Nanobody design against an OmpR/PhoB-type domain

The target was an OmpR/PhoB-type domain-containing protein from Alphaproteobacteria: MILDPDRHLCKWKEQVVKLTVTEFLMIKALILRPGHVKSRDQLMDAAYGESVFLDDRTIDSHIKRLRRKFRVIDPDFDQIETLYGIGYRYGND

The starting binder was a 115-residue nanobody: QVQLVESGGGLVQAGGSLRLSCAASGFTSPITLMAWYRQAPGKEREWVAAILIAFNETKYADSVKGRFTISRDNAKNTVYLQMNSLKPEDTAVYYCYVLSDGSYWGQGTQVTVSA

Folding the sequences together gives this model.
Amino acid sequence: MILDPDRHLCKWKEQVVKLTVTEFLMIKALILRPGHVKSRDQLMDAAYGESVFLDDRTIDSHIKRLRRKFRVIDPDFDQIETLYGIGYRYGND
Amino acid sequence: QVQLVESGGGLVQAGGSLRLSCAASGFTSPITLMAWYRQAPGKEREWVAAILIAFNETKYADSVKGRFTISRDNAKNTVYLQMNSLKPEDTAVYYCYVLSDGSYWGQGTQVTVSA
Repeated sequence: MILDPDRHLCKWKEQVVKLTVTEFLMIKALILRPGHVKSRDQLMDAAYGESVFLDDRTIDSHIKRLRRKFRVIDPDFDQIETLYGIGYRYGND
Repeated sequence: QVQLVESGGGLVQAGGSLRLSCAASGFTSPITLMAWYRQAPGKEREWVAAILIAFNETKYADSVKGRFTISRDNAKNTVYLQMNSLKPEDTAVYYCYVLSDGSYWGQGTQVTVSA
């Protein structure tokens, strides 16, 4: 996973993944501690800031879109893991 | 060929200091993150500290915050972990981790802190 904030650039398998600002911030939060779980509230804070609270379904919808975007490039993309009742994490290796 | 070489581990008394180094070579893609993990005997590997390269951001596990400092030499693709005020519970094998086009792990370096 290549992530460059100065260019707003995300790459997977040497191909550009076009992310929204929200999606970019969520990926940043997930990769900061690979293998560690981020709650929906933590992802909300990362993507929107601590002063903005939205429905938890907003985070789930963003995760679904993220997975879809990566799977256009790599159908076997599995780096974003759901932990039911807890949250999401980056890295399963 | 990608290579991660860790050094700087050893035996130290409680309250002492060590500096770990991880030299990264052979990368053809940009490095997104460099991190340190540790694993004590009979425990799972745990995250210690990370530097998110292009963001110039550092983060620490609560157990090491204020005692450990992660840094890097941009010219050499080398990451450091300065460990101060060491405690016996810091005893572990310390692993270098790099996120780039994939995930890469070092072989580990032993840190032992005696009471």

The site spanned the target's N-terminal segment (M1 to P5), a helical face (F24, K28, I31, L32), the following loop (R33, P34, H36) and Y90. The nanobody met it with all three CDRs and the framework residues Y37 and W47. Numbering is sequential along each chain, and residues belong to the binder unless assigned to the target.

All structures and outcomes came from computer prediction, and none was measured. Each mutant was compared with the template, the best design up to that point.

1. T32→V was predicted to impair binding severely. In CDR1, T32 had hydrogen-bonded to the backbone of target M1 and L3. Valine has a similar shape but no hydroxyl, and the mutant could not be placed reliably, suggesting that the starting interface depended on those bonds.

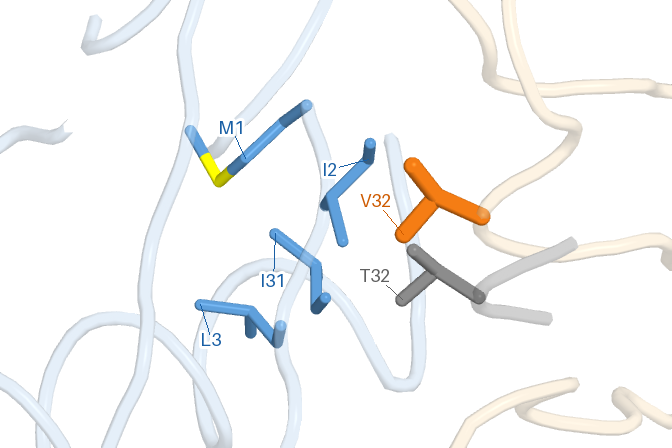
T32→V near target M1, I2, L3 and I31, with the old side chain gray, the new one orange and the target blue. Each close-up shows one of several predicted models, with close polar atoms joined by dashes; a bond that most other predictions lack is treated as absent in the text.

2. With T32→V/A54→S/S103→N, the binder was expected to be much weaker. Besides removing the threonine hydroxyl, this altered A54, which had rested on target P5, and S103, which had no stable contact. No dependable complex emerged, so the extra changes did not make up for the valine.

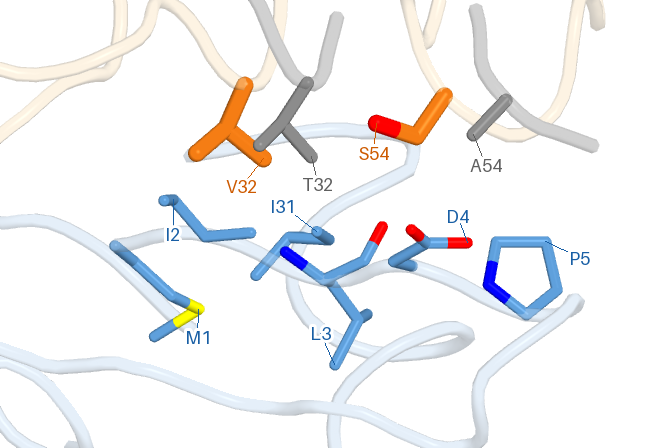
T32→V and A54→S beside target M1 to P5 and I31.

3. P30→I/L33→F/S100→T was predicted to impair binding greatly. P30 had lain against target I2 and L33 against target L32, while S100 shared a backbone hydrogen bond with target M1. Lost proline rigidity or added bulk might explain the uncertain pose, but neither was tested alone.

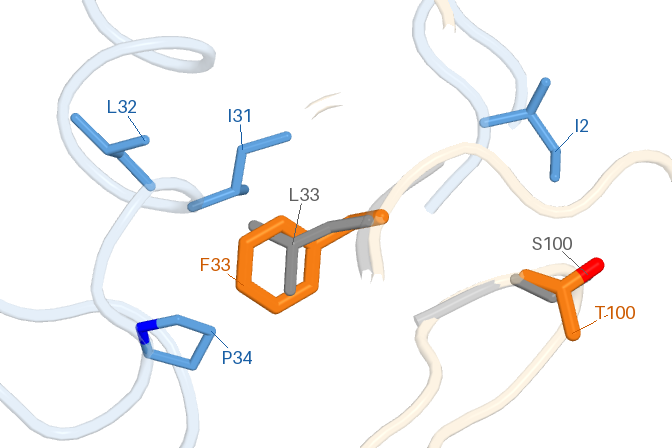
L33→F and S100→T, overlaid on the template's pose, near target I2, I31, L32 and P34.

4. L33→W/K59→V/D101→K also gave a much weaker expected binder, with no clear placement. L33 and K59 had both leaned on target L32, and D101 had grazed target M1 and I2. Enlarging one neighbor of that leucine while shortening another may have spoiled the fit.

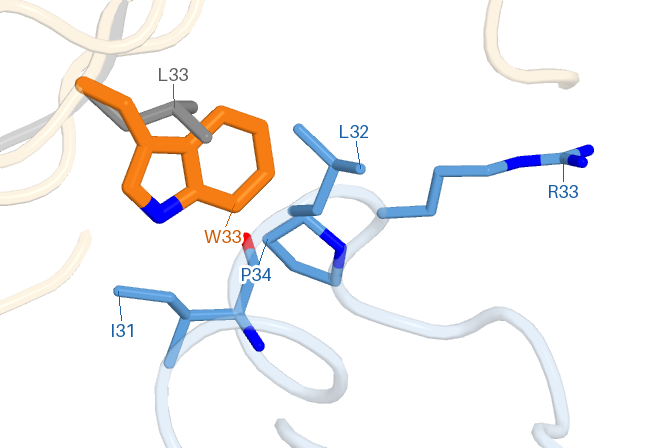
L33→W, overlaid on the template's pose, near target I31 to P34.

5. For S29→Y/L52→V/A54→R, the prediction was sharply impaired binding. S29 had only brushed target I2, but in CDR2, L52 had packed against target K28 and A54 against target P5. Without a trustworthy pose, the shorter valine and the bulkier tyrosine and arginine all remained suspects.

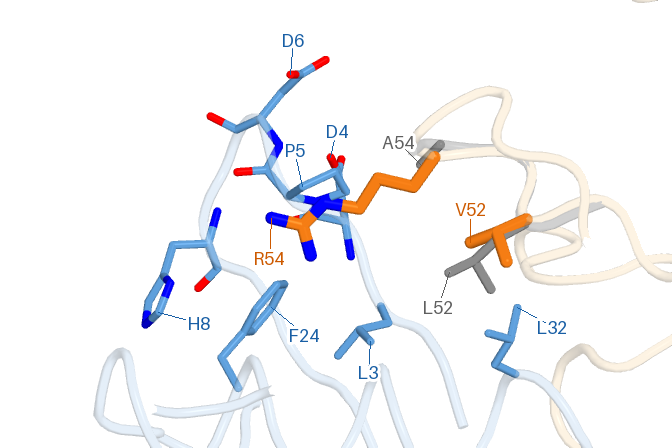
A54→R and L52→V, overlaid on the template's pose, near target L3 to D6, F24 and L32.

6. S100→R was predicted to impair binding, and left the pose in doubt. This CDR3 serine had bonded to target M1 backbone to backbone. Arginine could do the same in principle, so its length or charge was the likelier problem.

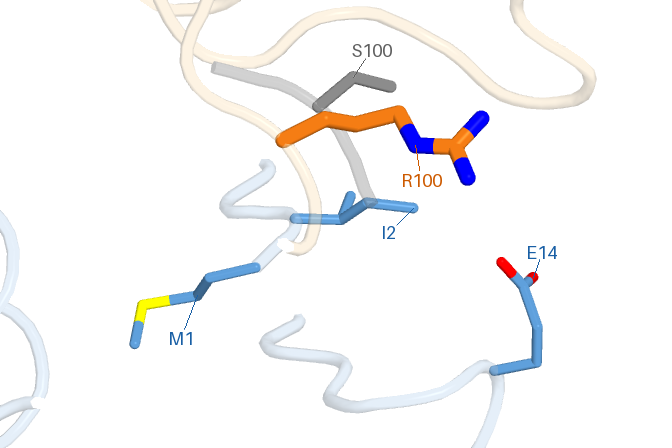
S100→R near target M1, I2 and E14.

7. S29→F/T32→V/S103→N was predicted to improve binding greatly and became the template. F29 packed against target K13 and E14, whose side chains offer nonpolar stems to a ring. V32 traded the threonine's hydrogen bonds for hydrophobic contact with target M1 and I31. N103, whose amide can donate and accept, hydrogen-bonded to target Q79 and the backbone of target G91 and D93, and lay against target N92 and D93.

Elsewhere, L33 reached target P34, Y97 and W105 engaged target N92, and A54 slipped off target P5. The valine's cost evidently depended on context. Comparison with mutant 2 pointed to F29, although no mutant isolated it.

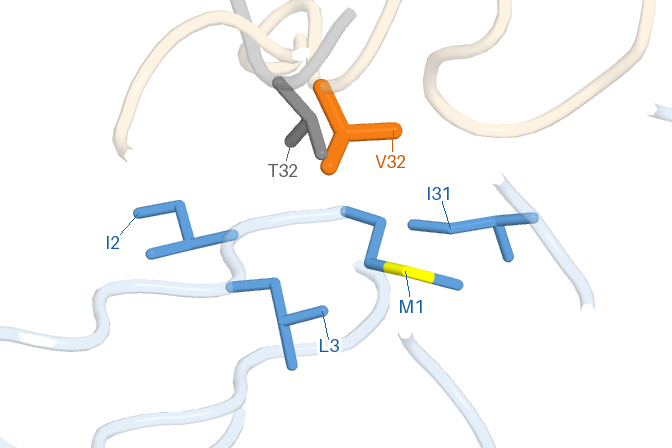
T32→V among target M1, I2, L3 and I31.

8. P30→T/L52→E/F55→Y was expected to be a far weaker binder, and its position was unresolved. P30 had held target M1 and I2, L52 had covered target K28 and I31, and F55 had nestled among target L3, P5, F24 and K28. Adding charge and a hydroxyl to this largely nonpolar patch was plausibly costly.

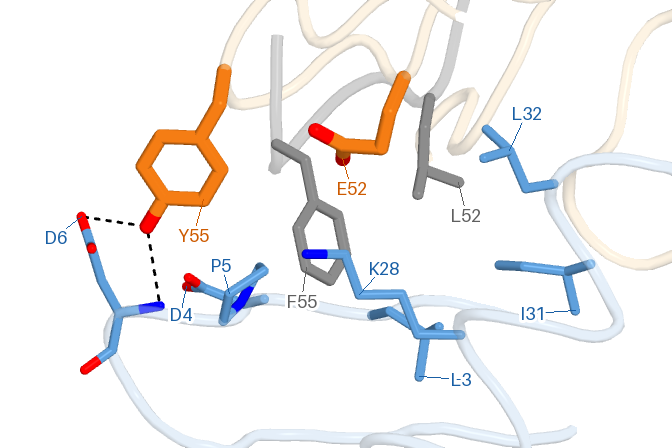
F55→Y and L52→E near target L3 to D6, K28, I31 and L32.

9. L33→V, a single change, was predicted to impair binding severely. Leucine had spanned target L32 and P34, whereas valine packed on target I31 instead, and L52 lost its own contact with that residue. Hydrophobicity alone seemed insufficient without leucine's reach and shape.

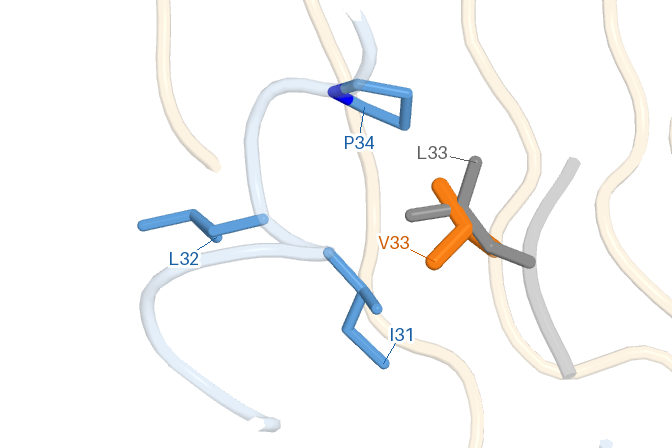
L33→V beside target I31, L32 and P34.

10. A54→S yielded a stronger expected binder and was carried into the template. Alanine had only skimmed target L3, D4 and P5, while serine settled against D4. A small polar group may suit that exposed aspartate, though no hydrogen bond was seen.

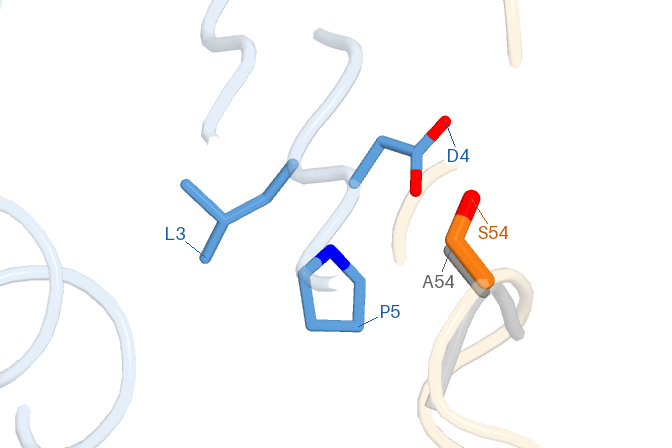
A54→S beside target L3, D4 and P5.

11. V32→T/S54→G/N103→S left predicted binding about the same, and the template was kept. T32 regained its bonds to the backbone of target M1 and L3, and W47 gained one to that of target L32. Against this, G54 left target D4, S103 retained only target N92, F29 lost target K13 and P30 lost its bond to target M1. Gains and losses may have cancelled. This mutant differed from the start only by F29 and G54, again hinting that F29 mattered.

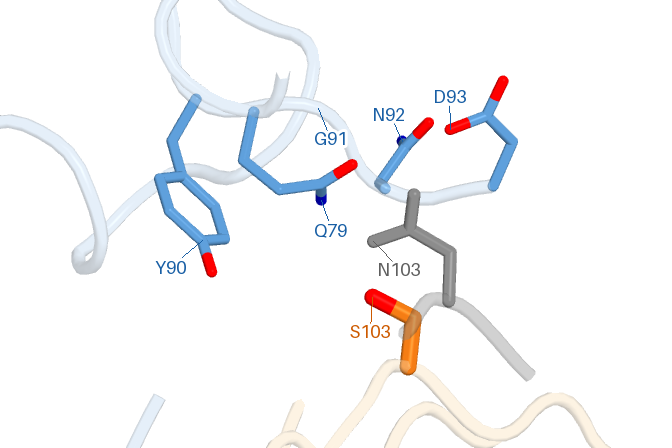
N103→S near target Q79 and Y90 to D93.

12. S54→G/Y97→R/D101→P was predicted to impair binding heavily, with no credible pose. S54 had touched target D4, Y97 target P34 and N92, and D101 target K13. Since G54 had been tolerated in mutant 11, suspicion fell on the lost ring or on proline constraining CDR3.

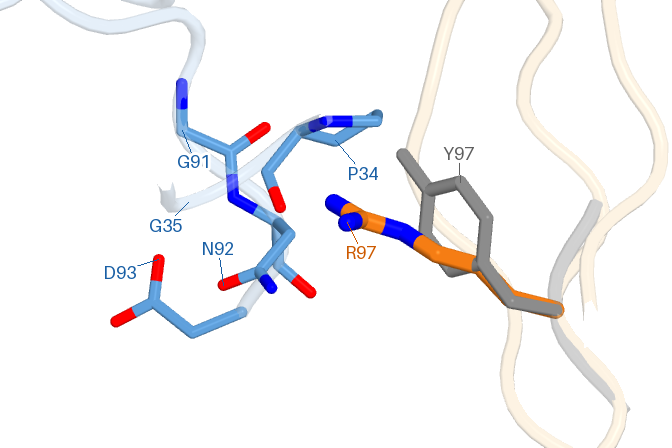
Y97→R, overlaid on the template's pose, near target P34, G35 and G91 to D93.

13. F29→K/P30→L/E57→D made for a much weaker expected binder that could not be docked with certainty. It put a positive charge where F29 had met target K13 and E14, replaced the proline at target M1 and I2, and shortened the salt-bridge partner of target K28. Any of these could have contributed.

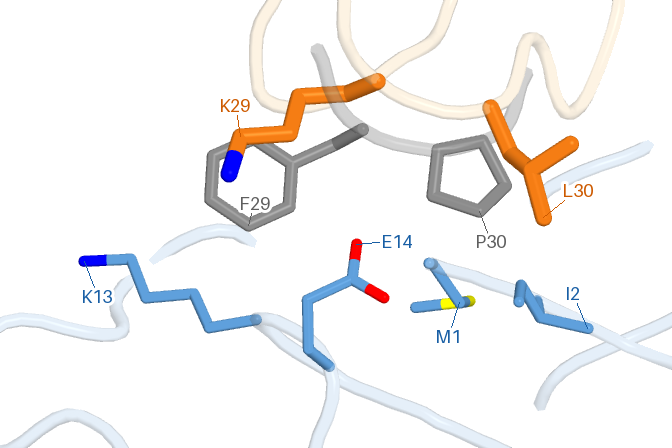
P30→L and F29→K near target M1, I2, K13 and E14.

14. T28→V was predicted to leave binding essentially unchanged and was not adopted. Both residues merely grazed target E14, so the hydroxyl appeared to matter little at this edge of CDR1.

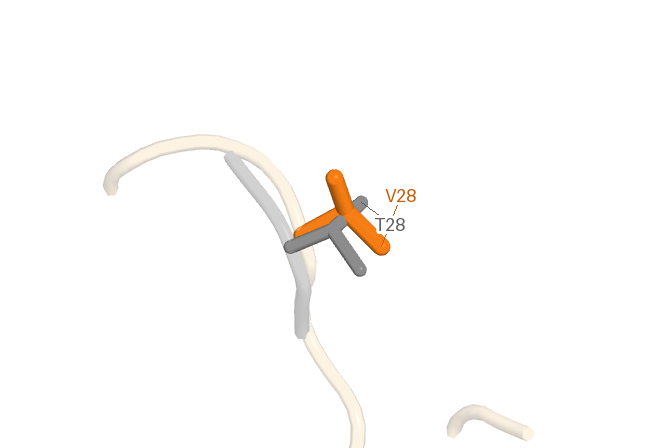
Close-up of T28→V, with no target residue near enough to be drawn.

15. After V32→I/F55→L/N103→Y, binding was predicted to be greatly impaired and the pose was unreliable. The changes enlarged the residue against target M1 and I31, removed the ring beside target F24, and replaced the amide bonded to target Q79, G91 and D93. Their effects could not be separated.

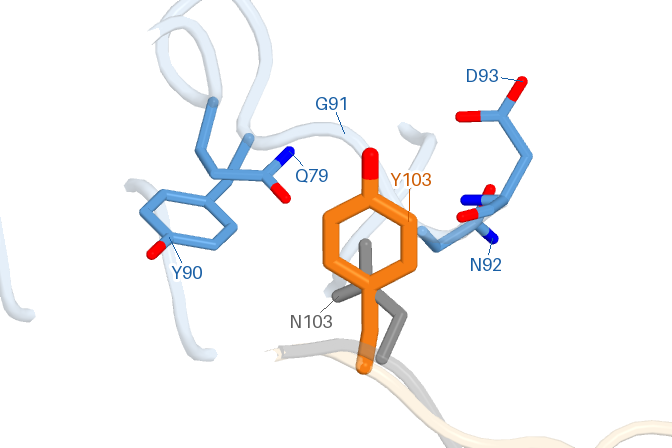
N103→Y, overlaid on the template's pose, near target Q79 and Y90 to D93.

16. N103→E was expected to be a far weaker binder, lacking a settled pose. Glutamate is longer than asparagine, cannot donate its hydrogen bonds, and would bring negative charge close to target D93. Serine had been tolerated in mutant 11, so charge or size probably mattered beyond the lost bonds.

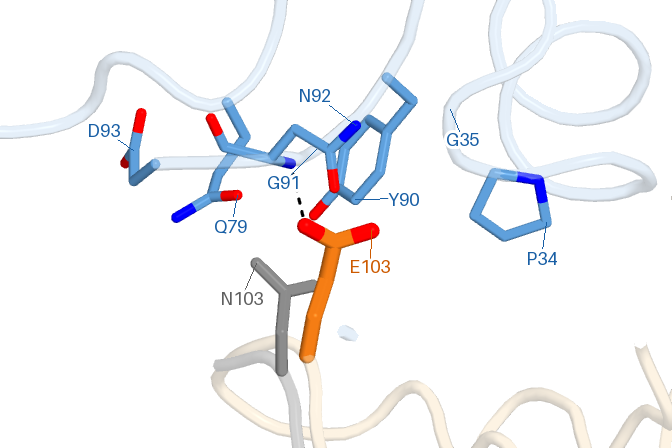
N103→E near target P34, Q79 and Y90 to D93.

17. Y97→K was predicted to impair binding drastically, leaving the complex ill-defined. The tyrosine had offered a broad, flat surface to target P34 and N92. A flexible, charged chain probably could not replace it, consistent with the arginine in mutant 12.

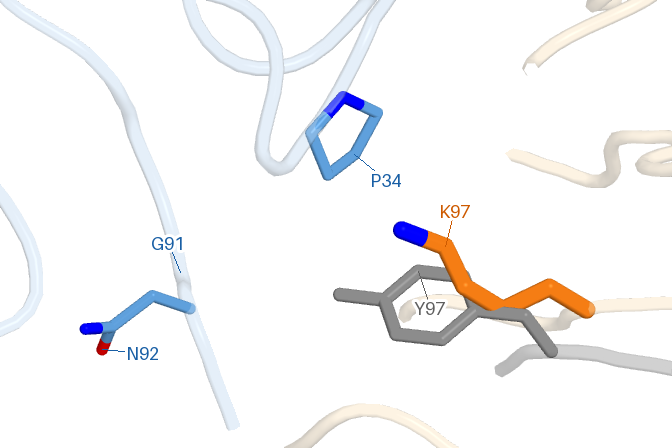
Y97→K near target P34, G91 and N92.

18. T28→P/S100→T/G102→R was expected to bind about as well as the template, which stayed in place. P28 remained marginal to target E14, and R102 found no lasting partner. T100 lost the backbone bond to target M1, L33 lost target P34 and N103 lost target Q79, while D101 gained target W12. The contacts did not fully explain this tolerance.

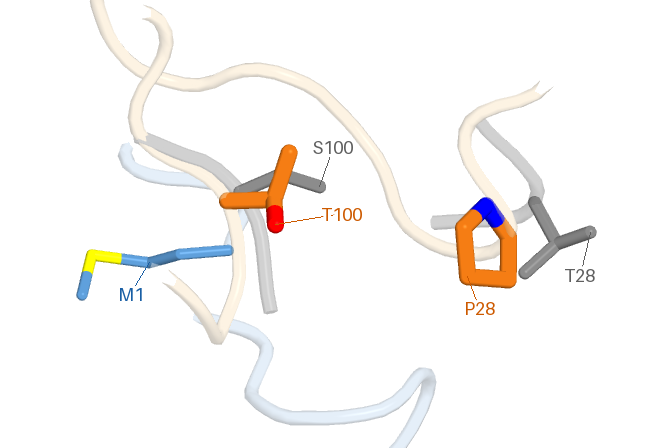
S100→T and T28→P, shown with target M1.

19. L33→P/S54→D/S100→M was predicted to impair binding strongly, and no firm pose was found. It removed the leucine spanning target L32 and P34, set an acid next to target D4, and put a long side chain by target M1. Each was a plausible liability.

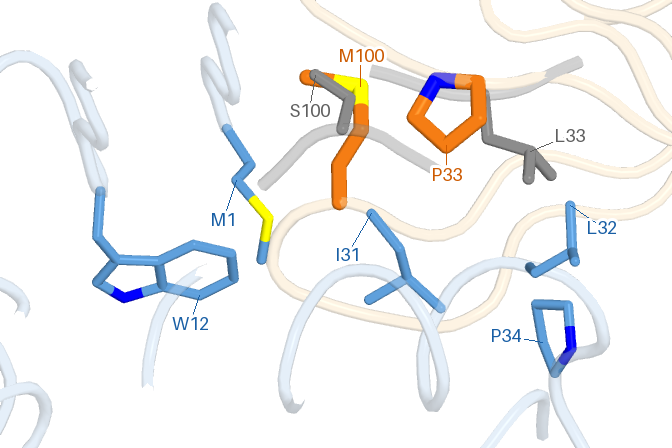
S100→M and L33→P, overlaid on the template's pose, near target M1, W12, I31, L32 and P34.

The best design was mutant 10, carrying S29→F/T32→V/A54→S/S103→N. Its interface was modelled with confidence, and it was expected to be a much stronger binder than the start: QVQLVESGGGLVQAGGSLRLSCAASGFTFPIVLMAWYRQAPGKEREWVAAILISFNETKYADSVKGRFTISRDNAKNTVYLQMNSLKPEDTAVYYCYVLSDGNYWGQGTQVTVSA

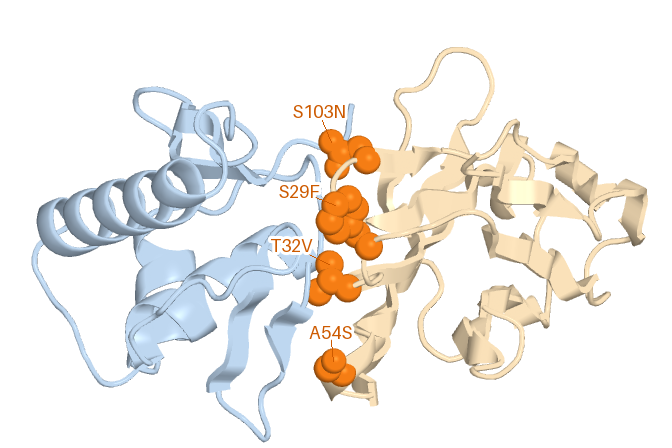
The final complex, with the target pale blue, the binder pale orange and side chains that differ from the start as orange spheres.

The predictions favored a hydrophobic center with specific polar contacts around it. Single changes gave the clearest support to leucine at 33 against target L32 and P34, tyrosine at 97 against target P34 and N92, and serine at 54 beside target D4. Small side chains suited 100, by target M1, and small, neutral, polar ones suited 103, by target Q79 and G91 to D93.

Phenylalanine at 29, against target K13 and E14, was favored on less direct evidence, and with it either valine or threonine served at 32. P30, L52, F55, K59 and the E57 salt bridge to target K28 were changed only in combinations, all unfavorable. Y37, W47, L99 and W105 made contacts but went untested. Position 28 tolerated substitution, as did 102 in one combination.

The predictions argued against shortening L33, placing positive charge at 97, arginine at 100 or glutamate at 103, and removing the T32 hydroxyl without compensating contacts elsewhere.